Designing an antibody Fv against a Brenneria CdiI immunity protein

The chemical problem at this site on the Brenneria CdiI immunity protein domain-containing protein is that greasy and polar groups sit side by side. Its helices present aliphatic and aromatic side chains, while the neighboring loops carry aspartate, asparagine and serine. A binder has to cover the first kind without stripping water from the second and leaving them unpaired.

Target sequence: MDDYPLLRNLIGAYFNQDIDIIAGTDSFEGQVEYYLADASEGFLRALTAEMDEFEARHPGELDDAFMQTFHPEVEIDDVGQFFADFRAIIQSKRNV

Starting Fv: VH: QVKLVQSGAEVKKPGASVKVSCKASGYTFTTYVIAWVRQAPGQGLEWIGEIDPSKGSTNYAQKFQGRATMTADTSTSTVYMELSSLRSEDTAVYYCARYNKINPGNWVWGQGTTVTVSS VL: DIQMTQSPSSLSASVGDRVTITCQASQDLGIYLNWYQQKPGKAPKLLIYYPEFLESGVPSRFSGSGSGTDYTFTISSLQPEDIATYYCQQVQSTPFTFGGGTKVEIK

Here is the predicted structure of the unmutated complex.
């Protein structure tokens, strides 16, 4: 059983080389909004909980732990900021 | 609101072809895949194939390879599915459905098109 | 192609009963499993995707669980409006195959 199955799905889907073509936009916000377009509240909550748990388990080593766990095709220089930006978009979706 | 509106019911003779349309609205047409699924009377759901409207690329179930042809018209946000060499076993309701290319769990369905093949 | 074995093919239960439906896949699906409800003459209605997340507006008496090759759909307390046929669908790889369906009736 894989730990963090939703986060694995996100990383595999989001860091596709063609994400700008698939989502129809170059902006990070637009690409995340496309990925989440049909997500239920339960999916959003579970995904956020996976991010929270991953950060809590890897204090001081978040970036390295992320790369070792998910093996993204494109490196993320600041995983903490990536999660924060993602959460901000989720929060703005909930306020609509 | 996302909506898929399909063409009306068809009655065909064995050996003919049928072409069903599916017009999309309420979303960016080229960023979603359109799948076709059919259901014979009293039977389950059977995936026929799909088309990526941005590329026109298609993928068909082996059973339908050579008989099904899917095309997309991005100027009208419409996909078409043509099924040739019809047999009575092709009598079914044909559904189009769209799903997100990178997060394919949530599907939105058209209302269905009844195709009846009778001699 | 991924084969989906859904059971039972039909069941009868009383209002208020717990109903359980299973799907078994011929290979590992991970999260990539959906559940649908279909009433006669209507398109399938997505209830649950991935395999536990309720679609908006779906009552909480519906739930899903599972991983790997074994997946379960549950109605915790069957209601008269739940009379329908239920289908699982794998969305891991094309062709996106469906289970054979489970017809649920009130006895």
């Amino acid at each position: 059983m894989d730990d963090y199955p939703l986060l694995r799905n996100l990383i595999g889907a989001y860091f596709n080389q063609d994400i700008d073509i698939i989502a129809g936009t170059d902006s990070f916000e637009g690409q995340v909004e496309y990925y989440l377009a049909d997500a239920s509240e339960g999916f959003l909550r579970a995904l956020t909980a996976e991010m929270d748990e991953f950060e809590a388990r890897h204090p001081g080593e978040l970036d390295d732990a992320f790369m070792q766990t998910f093996h993204p095709e494109v490196e993320i220089d600041d995983v903490g900021q990536f999660f924060a930006d993602f959460r901000a978009i989720i929060q703005s979706k909930r306020n609509v | 609101q996302v909506k898929l509106v399909q063409s009306g019911a068809e009655v065909k003779k064995p050996g003919a072809s049928v072409k069903v349309s599916c017009k999309a609205s309420g979303y960016t047409f080229t960023t979603y895949v359109i799948a076709w699924v059919r259901q014979a009377p009293g039977q389950g759901l059977e995936w026929i194939g799909e088309i990526d409207p941005s590329k026109g690329s298609t993928n068909y179930a082996q059973k339908f390879q050579g008989r099904a042809t899917m095309t997309a018209d991005t100027s009208t946000s419409t996909v078409y599915m043509e099924l040739s060499s019809l047999r009575s076993e092709d009598t079914a309701v044909y559904y189009c459905a769209r799903y997100n290319k990178i997060n394919p769990g949530n599907w939105v369905w058209g209302q269905g098109t009844t195709v009846t093949v009778s001699s | 192609d991924i084969q989906m074995t859904q059971s039972p093919s039909s069941l009868s239960a009383s209002v208020g009963d717990r109903v359980t439906i299973t799907c078994q896949a011929s290979q590992d699906l991970g999260i990539y499993l959906n559940w649908y409800q279909q009433k006669p003459g209507k398109a399938p209605k997505l209830l649950i995707y991935y395999p536990e997340f309720l679609e908006s507006g779906v009552p909480s008496r519906f739930s899903g669980s599972g991983s790997g090759t074994d997946y379960t759909f549950t109605i915790s307390s069957l209601q008269p409006e739940d009379i329908a046929t239920y289908y699982c669908q794998q969305v891991q790889s094309t062709p996106f195959t469906f289970g054979g369906g489970t017809k649920v009736e009130i006895k």

All structures and binding changes here are computed, not measured. Numbering runs sequentially along each chain, with no antibody scheme applied. Binder residues carry VH or VL, and unprefixed residues belong to the target. Each candidate is built on, and compared with, the best design so far, which I call the baseline.

1. If VH D52L, VH K55L and VL F53I are introduced, predicted binding improves, and this becomes the baseline. Neither charged CDR-H2 residue has a steady target contact, whereas VH Leu55 rests against Ile21 and VH Leu52 grazes Ile22. In CDR-L2, VL Ile53 keeps the phenylalanine's contacts with Gly42 and Phe43 but gives up Leu6 and Ala46. Matching leucines to isoleucines plausibly helps, though no mutation is tested alone.

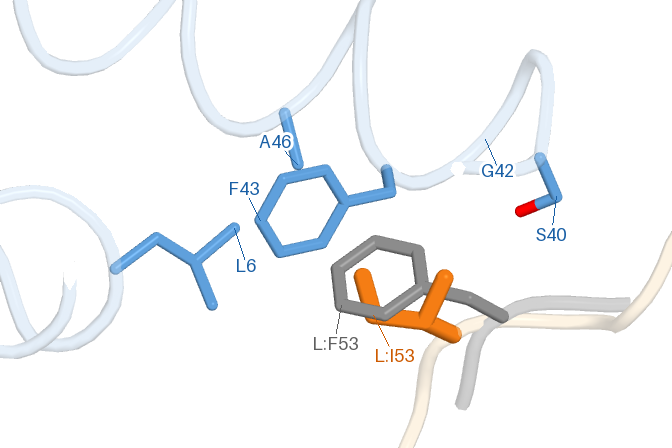
VL F53I near Leu6, Gly42, Phe43 and Ala46, with the old side chain gray, the new one orange and target residues blue. The close-ups each come from a single predicted structure, whose polar contacts are dashed; only those that persist from model to model count as bonds in the text.

2. For VH N103W, VL I53F and VL S56L, the model reports greatly impaired binding. In CDR-H3, VH Trp103 keeps the asparagine's hydrogen bond to the Tyr35 backbone and spreads onto Asp38 and Ala39. VL Phe53 regains Ala46, but VL Leu56 loses the serine's faint contacts, and the VL Leu54 backbone loses its bond to Ser40. That lost bond, or a bulky ring beside a carboxylate, may outweigh the added packing.

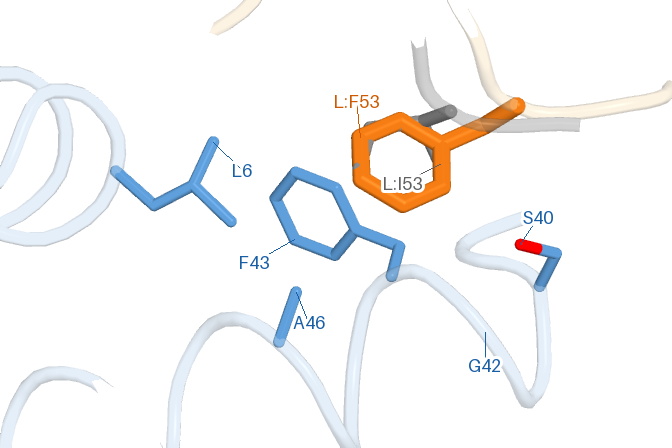
VL I53F beside Ser40, Gly42, Phe43 and Ala46.

3. Scoring VH I102K alone gives a large predicted loss. VH Ile102, in CDR-H3, nestles among Ala13, Ile19, Ile22, Tyr34 and Tyr35. The lysine version cannot be placed reliably, so its contacts are unknown. The likely trouble is the cost of burying a charge in a mostly hydrophobic pocket.

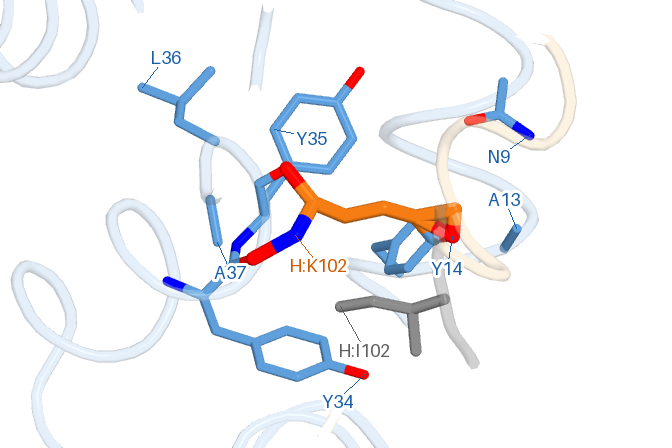
VH I102K with Ala13, Tyr14, Tyr34 and Tyr35.

4. With VH I102L, VL Y32R and VL Y50P under evaluation, the binder is predicted to be looser than the baseline. VH Leu102 stays in the pocket, trading Tyr35 for Asn16. VL Tyr32's hydrogen bond to Asn9 and VL Tyr50's packing against Phe43 both dwindle to glancing contacts, and VH Asn100 loses a bond to Tyr34. Removing the two tyrosines looks more costly than the conservative pocket change, but that is an inference.

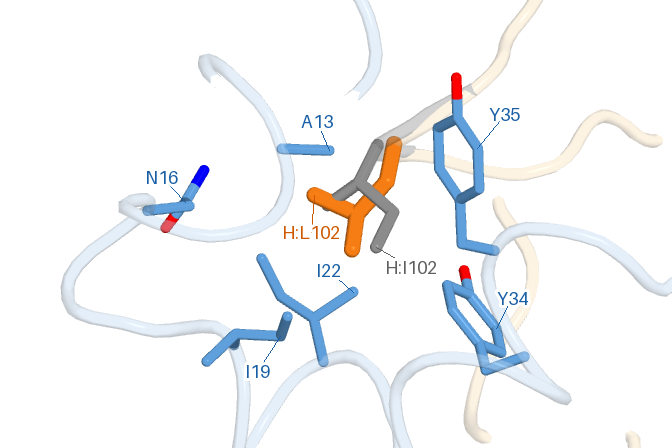
VH I102L among Ala13, Asn16, Ile19, Ile22, Tyr34 and Tyr35.

5. VH Y32N, VL Y49L and VL E55L against this target: strongly unfavorable in the model. In the baseline, VH Tyr32 lies against Tyr34, and VL Glu55 brushes Asp38 and Ser40. The framework residue VL Tyr49 touches Phe43 and bonds to both the backbone and side chain of Ser40. No trustworthy structure emerges for the candidate, although a leucine side chain cannot supply those hydrogen bonds in any pose.

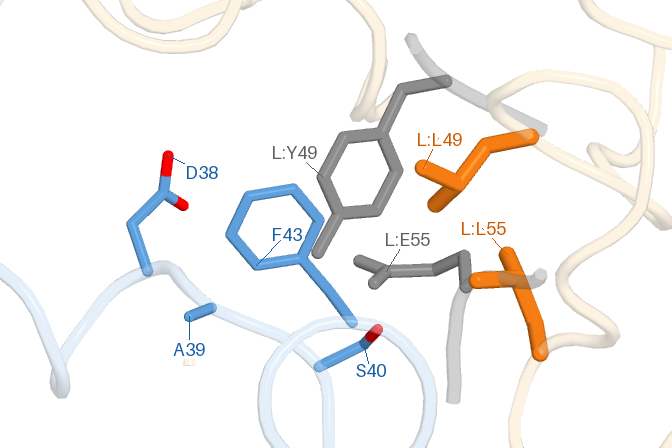
VL Y49L and VL E55L near Asp38, Ala39, Ser40 and Phe43.

6. Swapping in VH N103S is expected to leave a weaker binder. Serine touches Tyr35 and bonds to its backbone just as asparagine does, so the contacts do not explain the drop. Because the mutation comes alone, the preference for asparagine over serine does belong to this position.

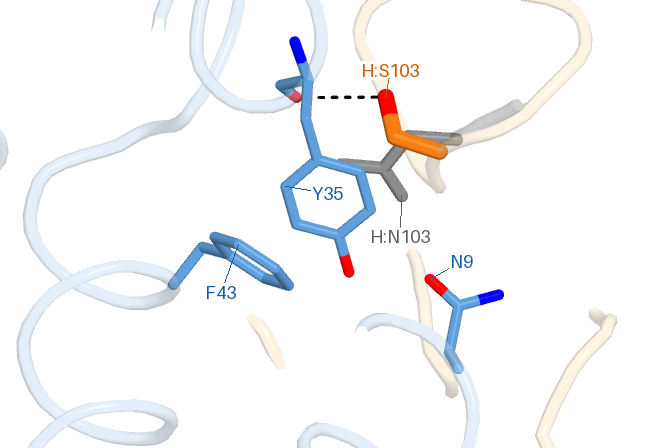
VH N103S with Asn9, Tyr35 and Phe43.

7. If VH T31S is introduced, the computed verdict is improvement, and it is carried forward. This CDR-H1 residue keeps its packing and backbone hydrogen bond with Tyr34, but exchanges contacts with Ile22 and Ala23 for a hydrogen bond to the Ile22 backbone. VH Ile102 also shifts contact from Ile22 to Asn16. Dropping threonine's methyl probably lets the hydroxyl approach the target's main chain at a better angle.

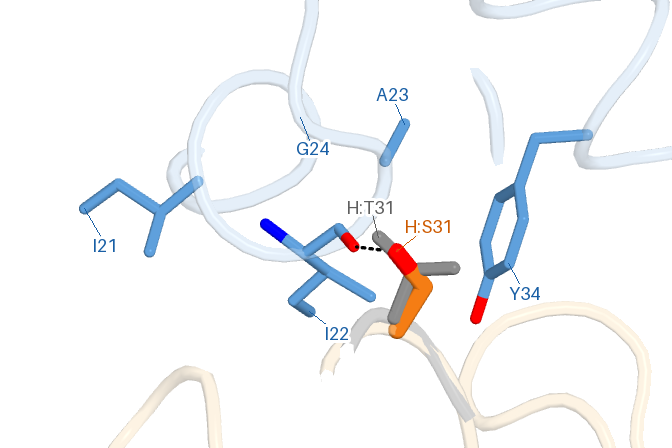
VH T31S beside Ile22, Ala23 and Tyr34.

8. Model output for VH S31L, VH Y32M and VL S56Q: severely impaired binding. VH Leu31 touches Ile22 but has no hydroxyl for its backbone, and VH Met32 loses the tyrosine's contact with Tyr34. CDR-H2 also lets go of Asp18 and Ile21. VL Gln56 reaches the Glu41 backbone with a new hydrogen bond, apparently too little to compensate.

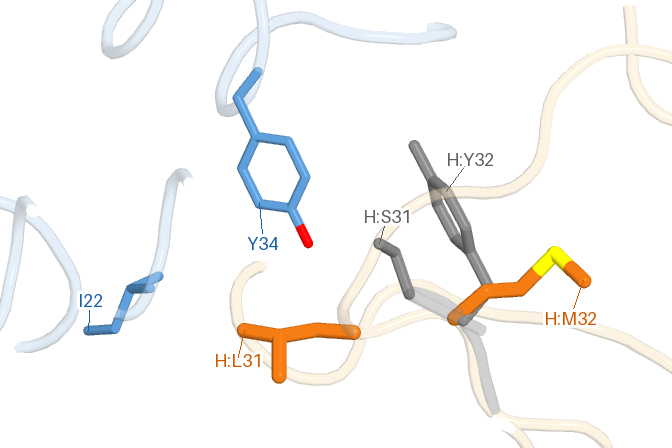
VH S31L and VH Y32M near Ile22 and Tyr34, with the old binder laid onto the new pose.

9. Scoring VH S54A, VH K101P and VH G105I gives a roughly neutral prediction, so the baseline stays. VH Ile105 reaches Asp38, Ala39 and Phe43, where glycine has no steady contact. However, VH Pro101, which has no amide hydrogen, loses the lysine's backbone bond to Tyr34. VH Ala54 only skims Ile21, and VH Asn106 loses its bond to the Asp38 backbone. Gains and losses may simply cancel.

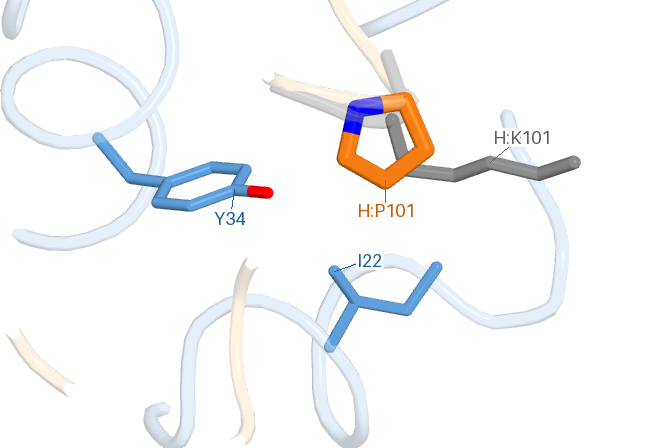
VH K101P next to Ile22 and Tyr34.

10. The candidate with VH L52Y, VH L55F and VH I102F is modelled as a far looser binder than the baseline. The CDR-H2 leucines together cover Asp18, Ile21 and Ile22, while their aromatic replacements hold nothing steadily. VH Phe102 meets Tyr14 and Ile22 instead of the isoleucine's pocket partners. Hydrophobicity alone seems insufficient, since rigid rings may not fit where branched aliphatic chains do.

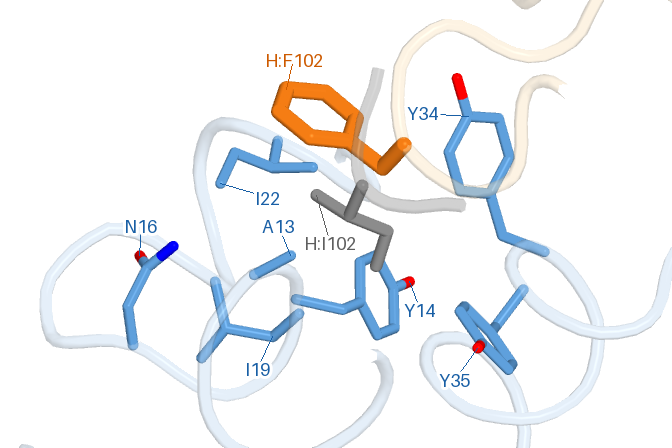
VH I102F among Ala13, Tyr14, Ile19, Ile22 and Tyr34.

11. VH S31I, VH K101I and VL Y32T against the target: predicted to be highly unfavorable. Each position loses a hydrogen bond. VH Ile31 lies on Ile22 and Ala23 without bonding to the Ile22 backbone, VH Ile101 keeps Ile22 but drops its backbone bond to Tyr34, and VL Thr32 no longer reaches Asn9. CDR-H2 packing also thins, so the blame cannot be assigned to one mutation.

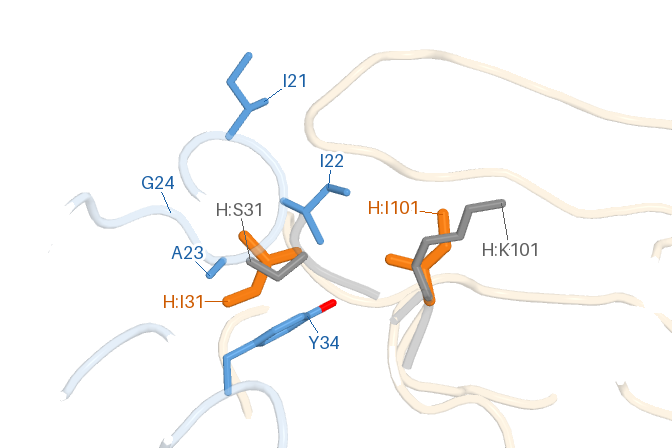
VH S31I and VH K101I near Ile22, Ala23 and Tyr34.

12. Swapping in VH Y32L, VL I31Q and VL Y49H leaves a much weaker binder in the model. VH Leu32 loses Tyr34, and VL Gln31 only grazes Pro5, where isoleucine covers Pro5 and Asn9. VL His49 keeps Phe43 and the bond to the Ser40 side chain but misses the backbone. With VH Ser31 and VL Leu54 also losing bonds, the disturbance appears to spread across both chains.

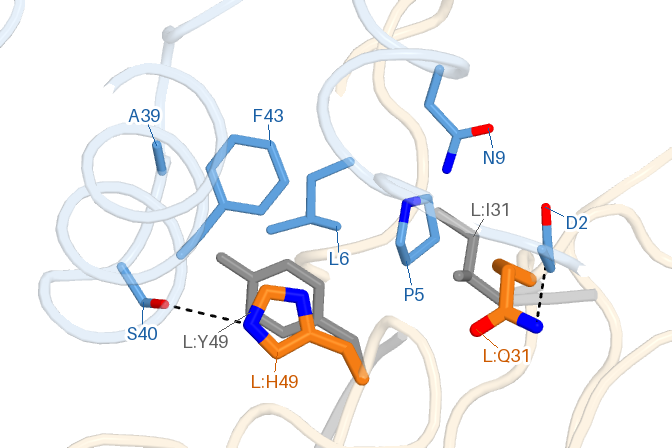
VL Y49H and VL I31Q with Pro5, Asn9, Ser40 and Phe43.

13. If VH S31L, VH L55Y and VH N103Q are introduced, the prediction is a large impairment. VH Gln103 adds a hydrogen bond to Tyr35, but VH Leu31 forfeits the Ile22 backbone bond and VH Tyr55 leaves the patch around Ile21. VH Asn100 also stops bonding to Tyr34. The new bond seems a poor exchange for that network.

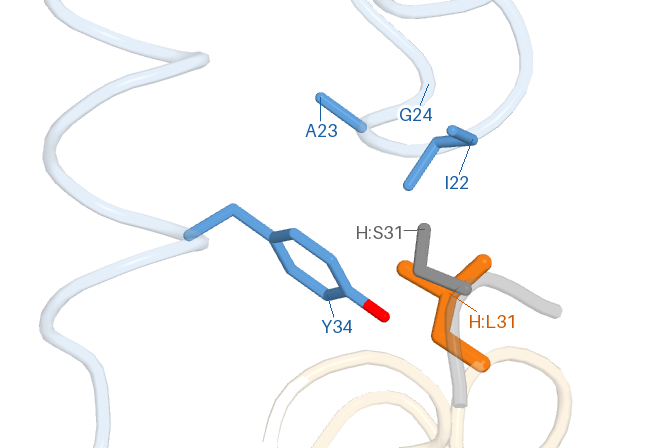
VH S31L beside Ile22, Ala23, Gly24 and Tyr34.

14. For VH S54A, VH I102L and VH N106G, the model reports improved binding, giving a new baseline. VH Ala54 keeps Ile21, and VH Leu102 holds Ala13, Asn16, Ile19 and Tyr34 while releasing Tyr35. VH Gly106 gives up the Asp38 backbone bond, VH Lys101 loses its contacts, and VL Tyr50 gains Leu6. These changes do not readily explain the gain. They do show leucine is tolerated in the pocket, which points suspicion at the VL mutations in candidate 4.

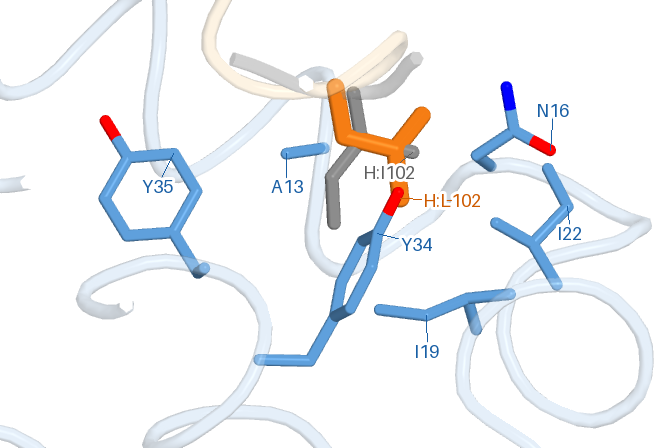
VH I102L surrounded by Ala13, Asn16, Ile19, Tyr34 and Tyr35.

15. Scoring VH T58I, VH G105I and VL P51A gives a predicted gain, and all three are kept. VH Ile105 packs against Asp38 and Ala39, which glycine does not, while the other two positions have no steady target contact before or after. VH Leu102 picks up Ile22, and VL Tyr50 bonds to Asn9. The new packing is a plausible cause, but VH G105I also appears in neutral candidate 9, so context or indirect effects on loop shape may matter.

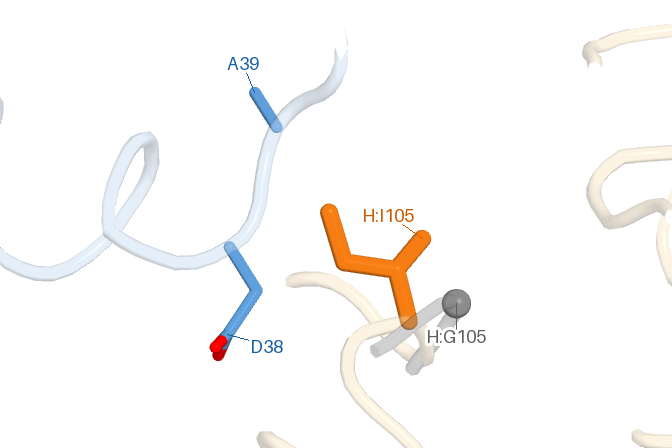
VH G105I next to Asp38 and Ala39.

Candidate 15 is the best design overall, with a confidently modelled interface and far better predicted binding than the start. It carries T31S, D52L, S54A, K55L, T58I, I102L, G105I and N106G in VH, plus P51A and F53I in VL.

Final Fv: VH: QVKLVQSGAEVKKPGASVKVSCKASGYTFTSYVIAWVRQAPGQGLEWIGEILPALGSINYAQKFQGRATMTADTSTSTVYMELSSLRSEDTAVYYCARYNKLNPIGWVWGQGTTVTVSS VL: DIQMTQSPSSLSASVGDRVTITCQASQDLGIYLNWYQQKPGKAPKLLIYYAEILESGVPSRFSGSGSGTDYTFTISSLQPEDIATYYCQQVQSTPFTFGGGTKVEIK

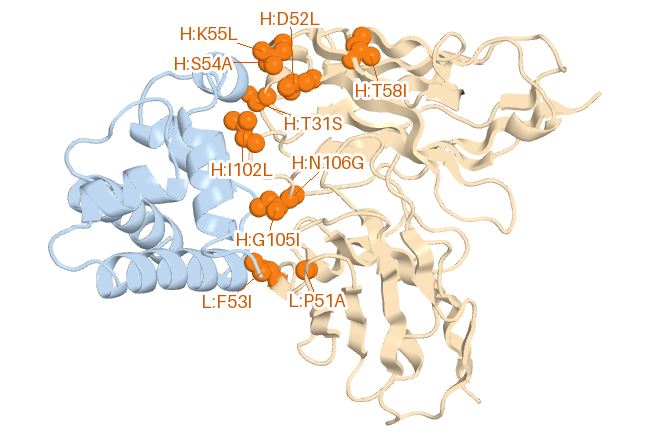
The final complex, with the target pale blue, the binder pale orange and side chains that differ from the start as orange spheres.

So what does this target want? The predictions favor branched aliphatic side chains on its hydrophobic patches. That means leucine or isoleucine at VH 102 in the pocket by Ala13, Ile19 and Tyr34, with VH Leu52 and VH Leu55 over Ile21 and Ile22. VH Ile105 extends the packing to Asp38 and Ala39, and VL Ile53 covers Leu6, Gly42 and Phe43.

Around that packing, they favor well-fitted polar groups, often aimed at the target's backbone: VH Ser31 to Ile22, VH Asn100 to Tyr34 and VH Asn103 to Tyr35. VH Arg98, never varied, forms a salt bridge with Asp38. Tyrosines are favored at VH 32 against Tyr34 and at VL 32, 49 and 50 around Asn9, Ser40 and Phe43, though that evidence comes from combined mutations.

The clearest things to avoid, each tested alone, are lysine at VH 102 and serine at VH 103. With less certainty about individual causes, the predictions also disfavor aromatic rings at VH 52, 55 and 102, bulky hydrophobes at VH 31, larger residues at VH 103, and replacing the interface tyrosines.